Designing a minibinder against a 2'-5' RNA ligase

Our starting design is an 84-residue minibinder that lays two helices across a 2'-5' RNA ligase from Micromonosporaceae. Every structure and binding verdict here comes from prediction, with nothing measured.

The target: MSSAEGAGDGPDELEYIRSDWNRYRQLDRLVDHWQRPGWSAGRRSYHWIVRFDNRPTVQQLAARCQARLGHLNTLDLAPVESLHMTLQRVSFTDEITSSQALAVAAVATERCAAMRPFTATVGPLTGSANSVHLSVGPHRPFHLLRHAVVAATAHVRGTEAVPGHAATFDPHVSIAYNRRPTAAKPVIDQVATVRSLSPVTVQVDAISLVELRRDGHSYIWRQIMAVPLAGQG

The starting binder: MSEKEKKDAEDVKLYMAMIKVAMQNLKEATELEDIVLGLKLVREGLEKIAKLSKDLKKAAEELKEIVDELIEVYEKALEEEEKQ

This is the structural model for those sequences.
Amino acid sequence: MSSAEGAGDGPDELEYIRSDWNRYRQLDRLVDHWQRPGWSAGRRSYHWIVRFDNRPTVQQLAARCQARLGHLNTLDLAPVESLHMTLQRVSFTDEITSSQALAVAAVATERCAAMRPFTATVGPLTGSANSVHLSVGPHRPFHLLRHAVVAATAHVRGTEAVPGHAATFDPHVSIAYNRRPTAAKPVIDQVATVRSLSPVTVQVDAISLVELRRDGHSYIWRQIMAVPLAGQG
Amino acid sequence: MSEKEKKDAEDVKLYMAMIKVAMQNLKEATELEDIVLGLKLVREGLEKIAKLSKDLKKAAEELKEIVDELIEVYEKALEEEEKQ
């Protein structure tokens, strides 16, 4: 829980950074990211993501963080050429028809047409029980994007078919995944030493529908469609 | 006018907008594979419009045939590039 002052003053633009860190630093144990229900070899999923594989400043920050984590033998580093933020998993490709996927894309396109591009801040480094990742903010524009894509899936399939629609959404870019259960302290201590690396800023002007699968202990994805944030007001 | 007719008209507008975005993706595409994918998205959008609108059905089907020919051209080019 954040200890930010003045709950009635409006949120601190950087409160998410403290909140992300406070949740992470309190963990006793980390989990095996790769042992998650539903995934099997070759299974593919439709995802809405924000791409960061084409943002050199973010890739450089990620690589600098990864260089300081490389001696930890419990982490699988995410390739910088695959960096992304997941906004929402639509479904596994074997759970919907291509016609339904197209309809989801069409509804999301219309909703995003009214949304304006915005500047995001990426960093500092933090983590979760599953991963080591970069905090991303401000949260409100990303929550609006997530709401739009969740609504698009719900429009086509109904709310109950939307994976994790009620789950908390914290914008982040994963740079490493925990590959086995382990004590958290050594990883958290190392991450703490890396938090002095300065965050970077990037423009978010599109979201992407992708087909994503696991390739060993990494994710690879292929873009189906880039949807611009076309709002002008 | 029925509720179905209102919904179909709204859906036509959705797929027209999606086709417009797919065309923007095509304008920015630099790889043959991405061109083929963008054309397939246009094709899928046209198929939907043809099913939703009697007024647009014939035009959408004719445009789909043209897009199919473009897909064939670019798929052949992609196959030739991969042989290199």
């Amino acid at each position: 829980m954040s200890s930010a002052e003045g709950a009635g003053d409006g949120p601190d633009e950087l409160e998410y950074i403290r909140s992300d860190w406070n949740r992470y630093r309190q963990l006793d144990r980390l989990v095996d990211h790769w042992q998650r229900p539903g995934w099997s070899a070759g299974r593919r999923s439709y995802h809405w993501i924000v791409r960061f594989d084409n943002r050199p400043t973010v890739q450089q920050l990620a690589a600098r963080c990864q260089a300081r984590l490389g001696h930890l033998n419990t982490l699988d580093l995410a390739p910088v050429e695959s960096l992304h933020m997941t906004l929402q998993r639509v479904s596994f490709t074997d759970e919907i028809t291509s016609s339904q996927a197209l309809a989801v894309a069409a509804v999301a396109t219309e909703r995003c047409a009214a949304m304006r591009p915005f500047t995001a801040t990426v960093g500092p480094l933090t983590g979760s029980a599953n991963s080591v990742h970069l905090s991303v903010g401000p949260h409100r524009p990303f929550h609006l994007l997530r709401h739009a894509v969740v609504a698009a899936t719900a429009h086509v399939r109904g709310t109950e078919a939307v994976p994790g629609h009620a789950a908390t959404f914290d914008p982040h870019v994963s740079i490493a995944y925990n590959r086995r259960p382990t004590a958290a302290k050594p990883v958290i201590d190392q991450v703490a030493t890396v938090r002095s690396l300065s965050p970077v800023t990037v423009q978010v002007d599109a979201i992407s529908l992708v087909e994503l699968r696991r390739d060993g202990h990494s994710y690879i994805w292929r873009q189906i469609m880039a949807v611009p944030l076309a709002g002008q007001g | 006018m029925s509720e179905k007719e209102k919904k179909d008209a709204e859906d036509v507008k959705l797929y027209m907008a999606m086709i417009k975005v797919a065309m923007q993706n095509l304008k920015e595409a630099t790889e043959l594979e991405d061109i083929v994918l963008g054309l397939k998205l246009v094709r899928e959008g046209l198929e939907k419009i043809a099913k939703l609108s009697k007024d647009l059905k014939k035009a959408a089907e004719e445009l789909k045939e043209i897009v199919d020919e473009l897909i064939e051209v670019y798929e052949k080019a992609l196959e030739e590039e991969e042989k290199q």

The site combines a target helix, from S99 to A113, with a strand from R222 to P228; all lower numbers here belong to the binder. On the binder's first helix, L14 and Y15 meet the target helix, M18 and V21 span helix and strand, and N25 hydrogen-bonds to the strand. On its second, E33, L37 and L41 follow the strand, while E44 and K48 reach the target's L102. Each round edits the best design so far, which we call the reference.

1. We begin with A17->F and L37->M. A17 grazes the target's T109, and L37 rests on I224. Would this variant be predicted to bind less well? No, far better, and it becomes the reference. F17 spreads over T109, E110 and A113, while M37 stays on I224. The ring's broader packing probably helps, though we cannot separate the two replacements.

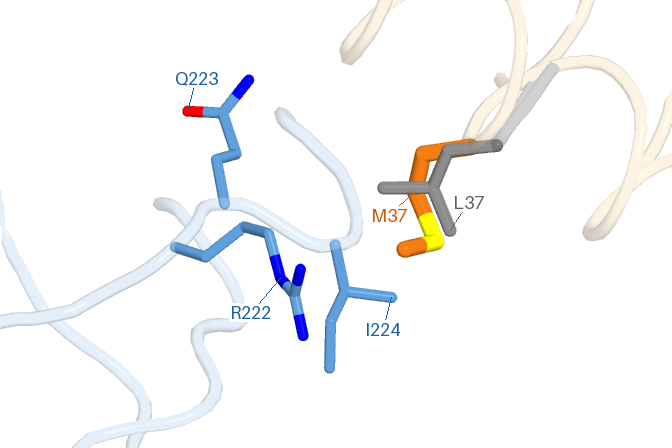
L37->M beside target R222, Q223 and I224, with the old side chain gray, the new one orange and target residues blue. Here and below, any dashes link polar atoms that lie close in one sampled model; the discussion ignores those that don't recur across predictions.

2. Y15 lies against the target's L102 and A106, and N25 hydrogen-bonds to the backbone of A226. Suppose we swap in Y15->M and N25->M. Is that an upgrade? No, a large predicted downgrade, with no reliable placement of the binder. Methionine offers neither a ring nor an amide, and either loss could matter.

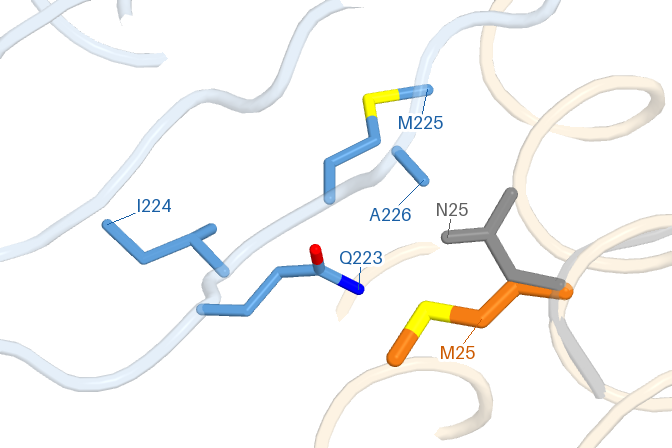
N25->M overlaid on the reference pose, near target Q223 to A226.

3. Neither the binder's loop residue E31 nor its second-helix L52 touches the target consistently. Tell me, do E31->D and L52->I hurt? Yes, predicted binding suffers badly, and no convincing complex emerges. The contacts do not explain this.

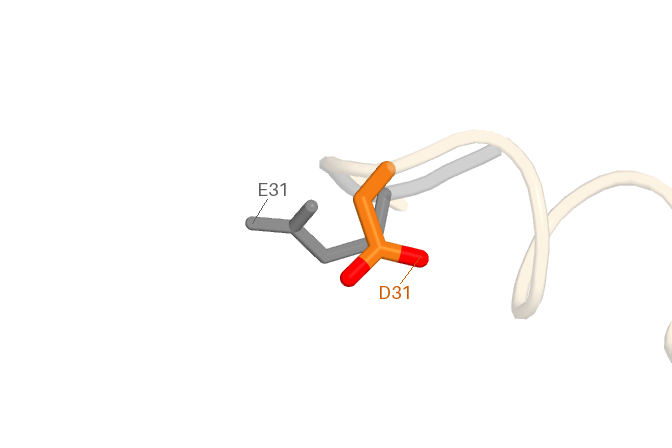
E31->D overlaid on the reference pose, with no target residue nearby.

4. Take N25->L and L41->E, where N25 bonds to the target's A226 and L41 covers I224 and M225. True or false: the pair costs predicted binding? True, a great deal, and the pose becomes uncertain. Plausibly, leucine forfeits the hydrogen bond while glutamate puts a charge against a greasy surface.

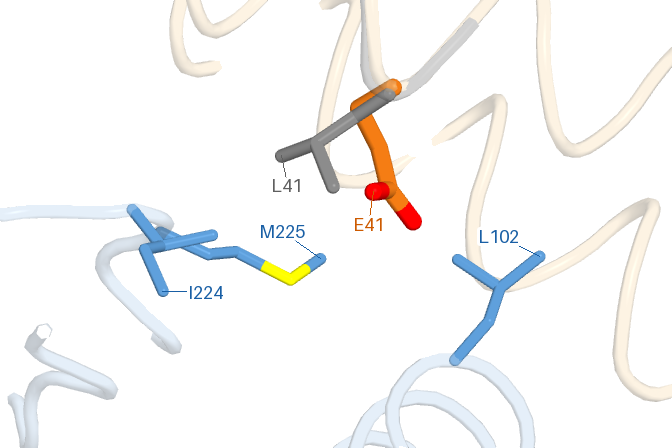
L41->E overlaid on the reference pose, with target L102, I224 and M225.

5. Y15 leans on the target's L102 and A106, and E33 forms a salt bridge with R222. Is modelled binding better or worse after Y15->T and E33->Q? Much worse. T15 finds no lasting contact, and Q33 only brushes E211 and R222. The binder shifts, taking L14 off A106 and V107, perhaps because both a ring and a charge pair are gone.

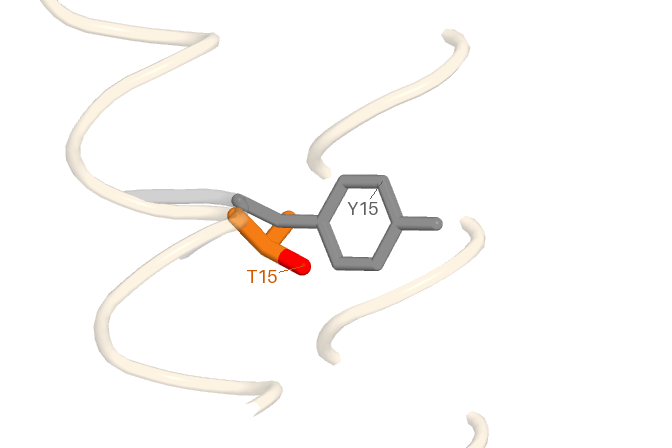
Y15->T with the old binder overlaid on the new pose and no target residue nearby.

6. Now try Y15->W and E44->M. Both old residues touch the target's L102, and Y15 also meets A106. Should we expect weaker binding? Yes, the prediction is far weaker. M44 reaches L102 and A106, but W15 has no steady partner, and the binder moves, bringing F17 onto P228 and A230. The larger ring may not fit where tyrosine does.

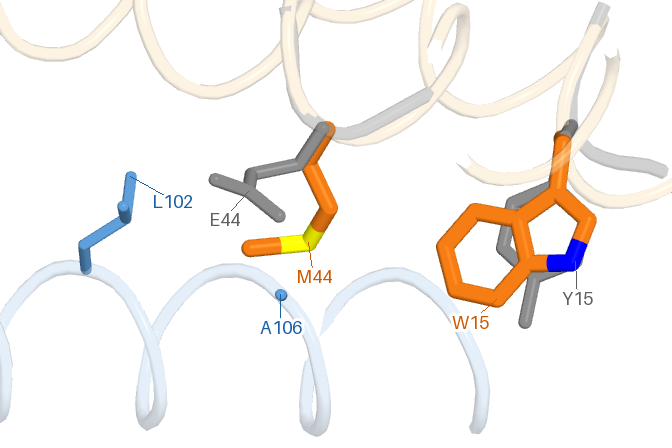
E44->M and Y15->W near target L102 and A106, with the old binder overlaid on the new pose.

7. L41 sits on the target's I224 and M225, while K48 hydrogen-bonds to S99 and touches L102. Would L41->M with K48->I be an upgrade? Yes, predicted binding improves, and both enter the reference. M41 spans L102 and I224, and I48 keeps L102 while giving up S99. Nonpolar cover around L102 may outweigh the lost hydrogen bond.

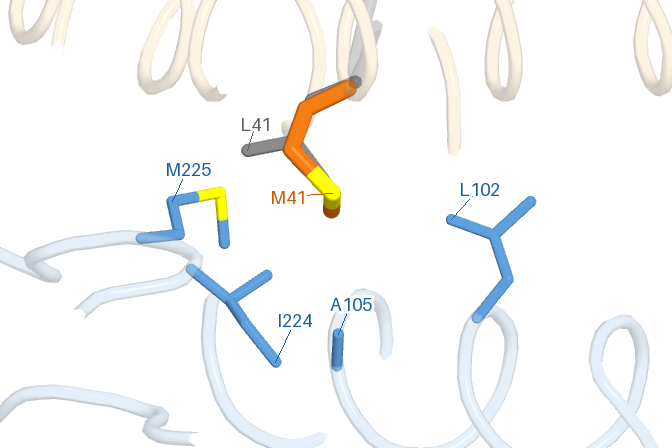
L41->M among target L102, A105, I224 and M225.

8. V21 touches the target's T109, and M41 meets L102 and I224. Do V21->N and M41->I do any harm? Yes, computed binding falls sharply. Yet those contacts survive, and N21 even adds a hydrogen bond to the backbone of A226. The contacts leave this loss unexplained, and an extra bond is evidently no guarantee.

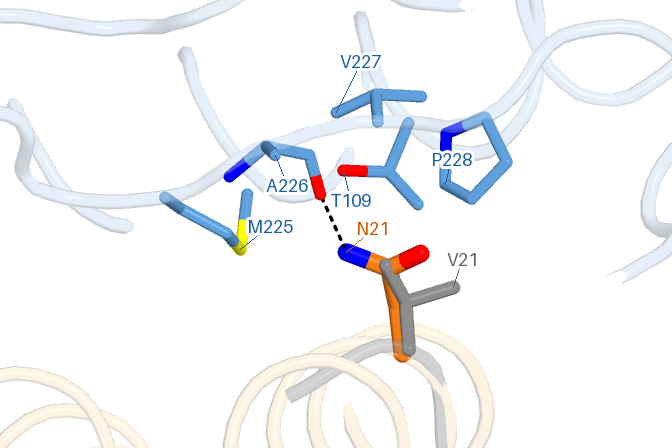
V21->N beside target T109 and M225 to P228.

9. L14 nestles among the target's A106, V107 and E110, and M37 rests on I224. True or false: L14->I with M37->F weakens predicted binding? True, severely. F37 gathers A101, L102, A105, L209 and I224, but in a shifted pose where I14 keeps only E110 and Y15 leaves L102 and A106. The ring may gain its packing at the first helix's expense.

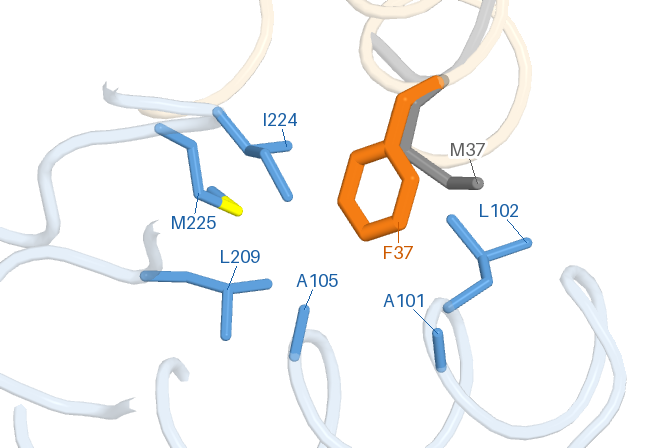
M37->F near target A101, L102, A105, L209 and I224, with the old binder overlaid on the new pose.

10. Consider Y15->I and G45->E. Y15 covers the target's L102 and A106, and G45 just skims L102. Better or worse? Far worse, by prediction, with no dependable pose. Isoleucine may lack the ring's reach, and glutamate may crowd L102 with a charge.

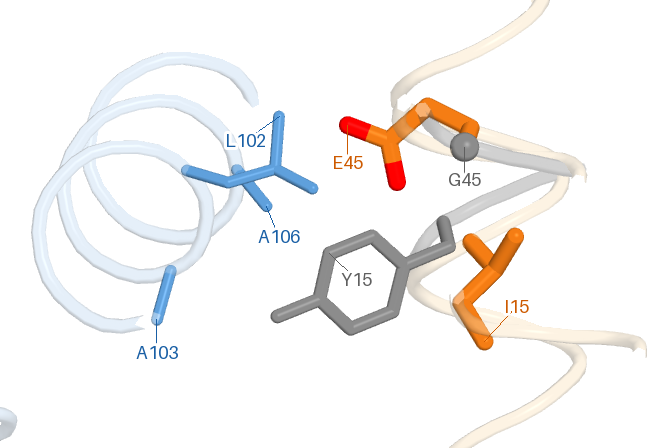
Y15->I and G45->E overlaid on the reference pose, with target L102, A103 and A106.

11. M37 contacts the target's I224, and I48 contacts L102. Would M37->I with I48->M be predicted to bind less well? No, about as well, so the reference stands. I37 touches R222 and I224, and M48 stays on L102. Both positions seem to tolerate an exchange of similarly sized nonpolar side chains.

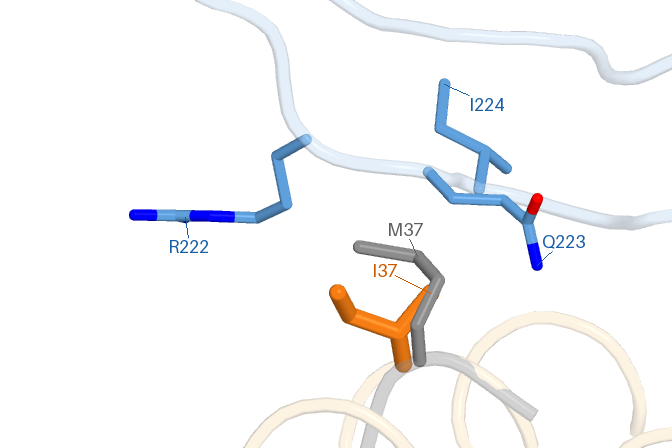
M37->I beside target R222, Q223 and I224.

12. Suppose we make Y15->V and N25->Y, changing the ring on the target's L102 and A106 and the amide bonded to A226. An upgrade? No, a steep computed downgrade, and the binder's position is unresolved. Valine is plausibly too short for one job, and tyrosine too bulky for the other.

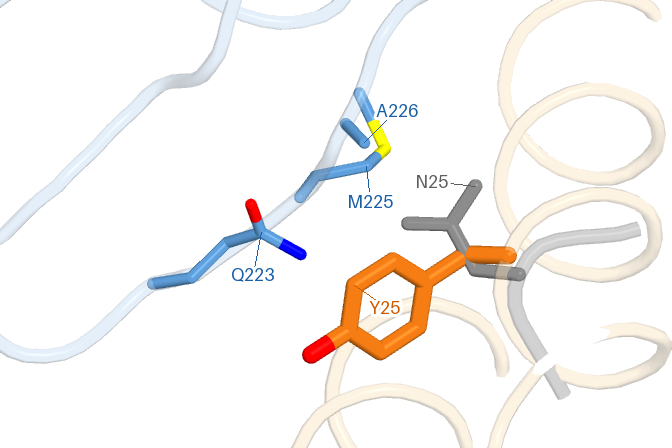
N25->Y overlaid on the reference pose, with target Q223, M225 and A226.

13. Next come N25->Q and M41->I, where N25 bonds to the target's A226 and M41 spans L102 and I224. Does predicted binding suffer? Yes, greatly. Q25 preserves the backbone bond, but I41 loses I224 and E44 leaves L102. Isoleucine also appears here in round 8, so its branching near the backbone may fit poorly, though neither round isolates it.

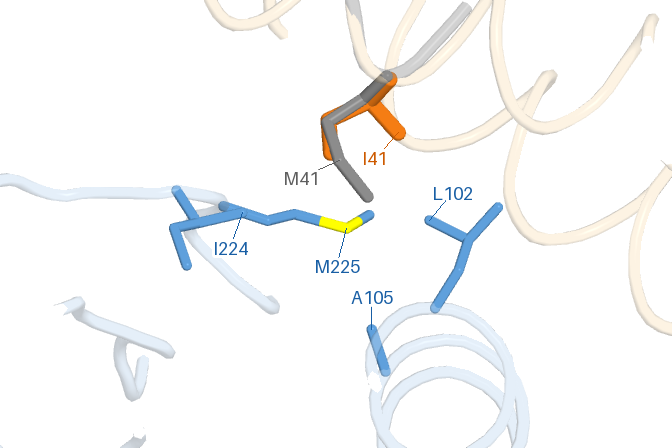
M41->I among target L102, A105, I224 and M225.

14. E33 pairs with the target's R222, and G45 grazes L102. True or false: E33->D with G45->S costs modelled binding? True, and heavily. D33 scarcely reaches R222, S45 still only grazes L102, and M18 and E44 both lose L102. Aspartate is probably too short for the salt bridge, and serine may disturb the neighbouring packing.

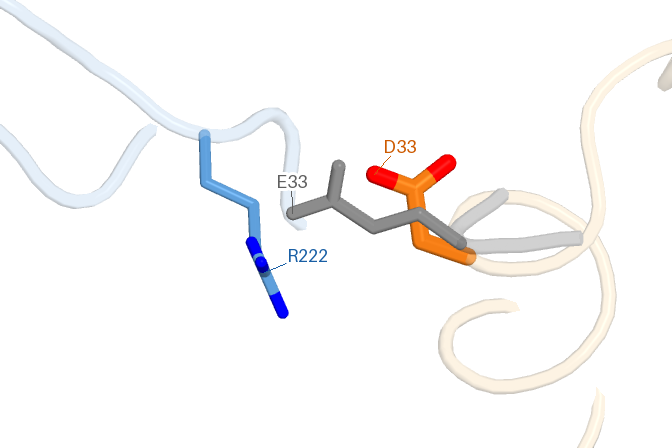
E33->D beside target R222.

15. A22 hardly reaches the target's M225, while M41 lies on L102 and I224. Is predicted binding better or worse after A22->V and M41->L? Better, and this becomes the reference. V22 presses against M225, and the restored L41 covers I224 and M225. Enclosing that methionine from both binder helices is a likely reason.

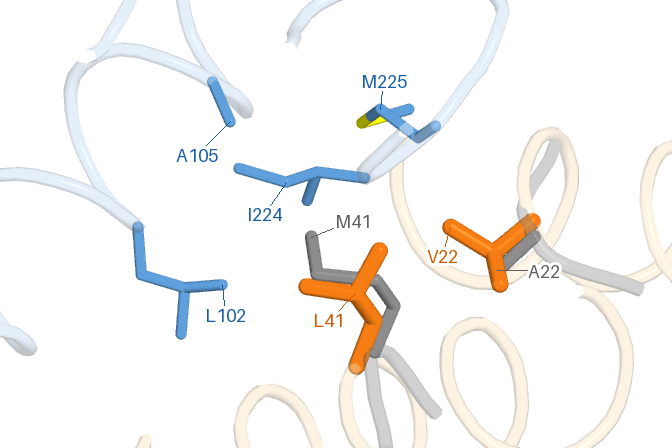
M41->L and A22->V with target L102, A105, I224 and M225.

16. F17 covers the target's T109, E110 and A113, and M37 touches I224. Would F17->L with M37->E be expected to bind less well? Yes, less well in the model. L17 misses A113, E37 only skims Q223 and I224, and E33 loses its salt bridge to R222. Reduced packing and a second acid near E33 could both contribute.

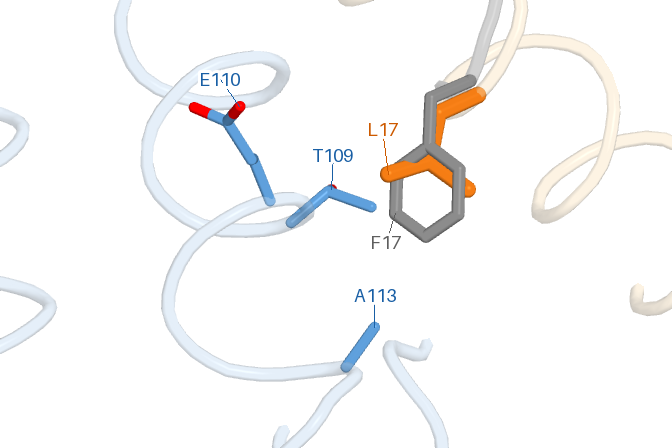
F17->L beside target T109, E110 and A113.

17. L14 meets the target's A106, V107 and E110, and N25 bonds to A226. Would swapping in L14->V and N25->L be an upgrade? No, a major predicted downgrade, without a trustworthy pose. Valine may fall short of the target helix, and leucine's side chain cannot make the hydrogen bond.

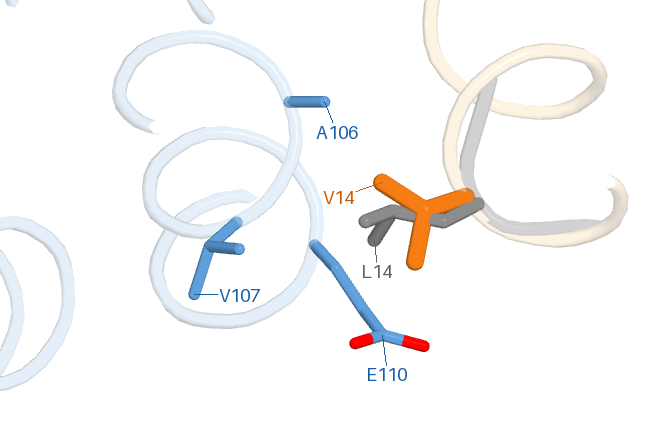
L14->V overlaid on the reference pose, with target A106, V107 and E110.

The best design is the reference from round 15, carrying A17->F, A22->V, L37->M and K48->I. It is predicted to bind far better than the start, with a confidently modelled interface.

Its sequence: MSEKEKKDAEDVKLYMFMIKVVMQNLKEATELEDIVMGLKLVREGLEIIAKLSKDLKKAAEELKEIVDELIEVYEKALEEEEKQ

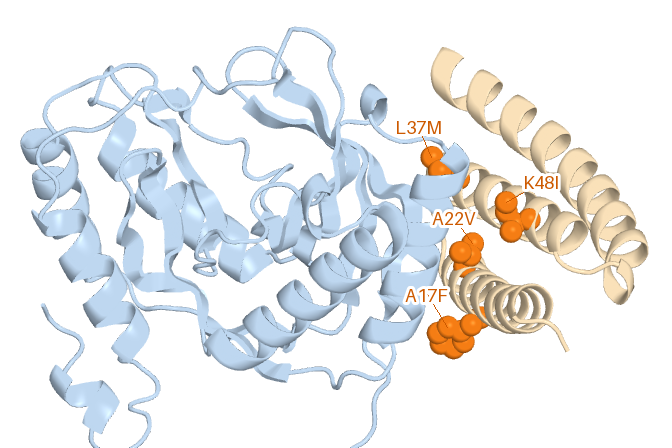
The final complex, with the target pale blue, the binder pale orange and side chains that differ from the start as orange spheres.

So what does this target want? Along its helix, the predictions favor broad packing from binder L14, Y15, F17, M18 and V21. Over its I224 and M225, they favor moderate nonpolar side chains: valine at 22, methionine or isoleucine at 37, and leucine or methionine at 41. Position 48 accepts isoleucine or methionine, though it is not among the final design's main contacts. The favored designs also keep two polar links, from binder N25 to the backbone of target A226 and from binder E33 to target R222.

The predictions disfavor variants that replace L14, Y15 or N25, shorten or neutralize E33, enlarge G45, put acids at 37 or 41, or carry F37 or I41. Since the replacements all come in pairs, each warning rests on shared evidence, and some may belong to the partner.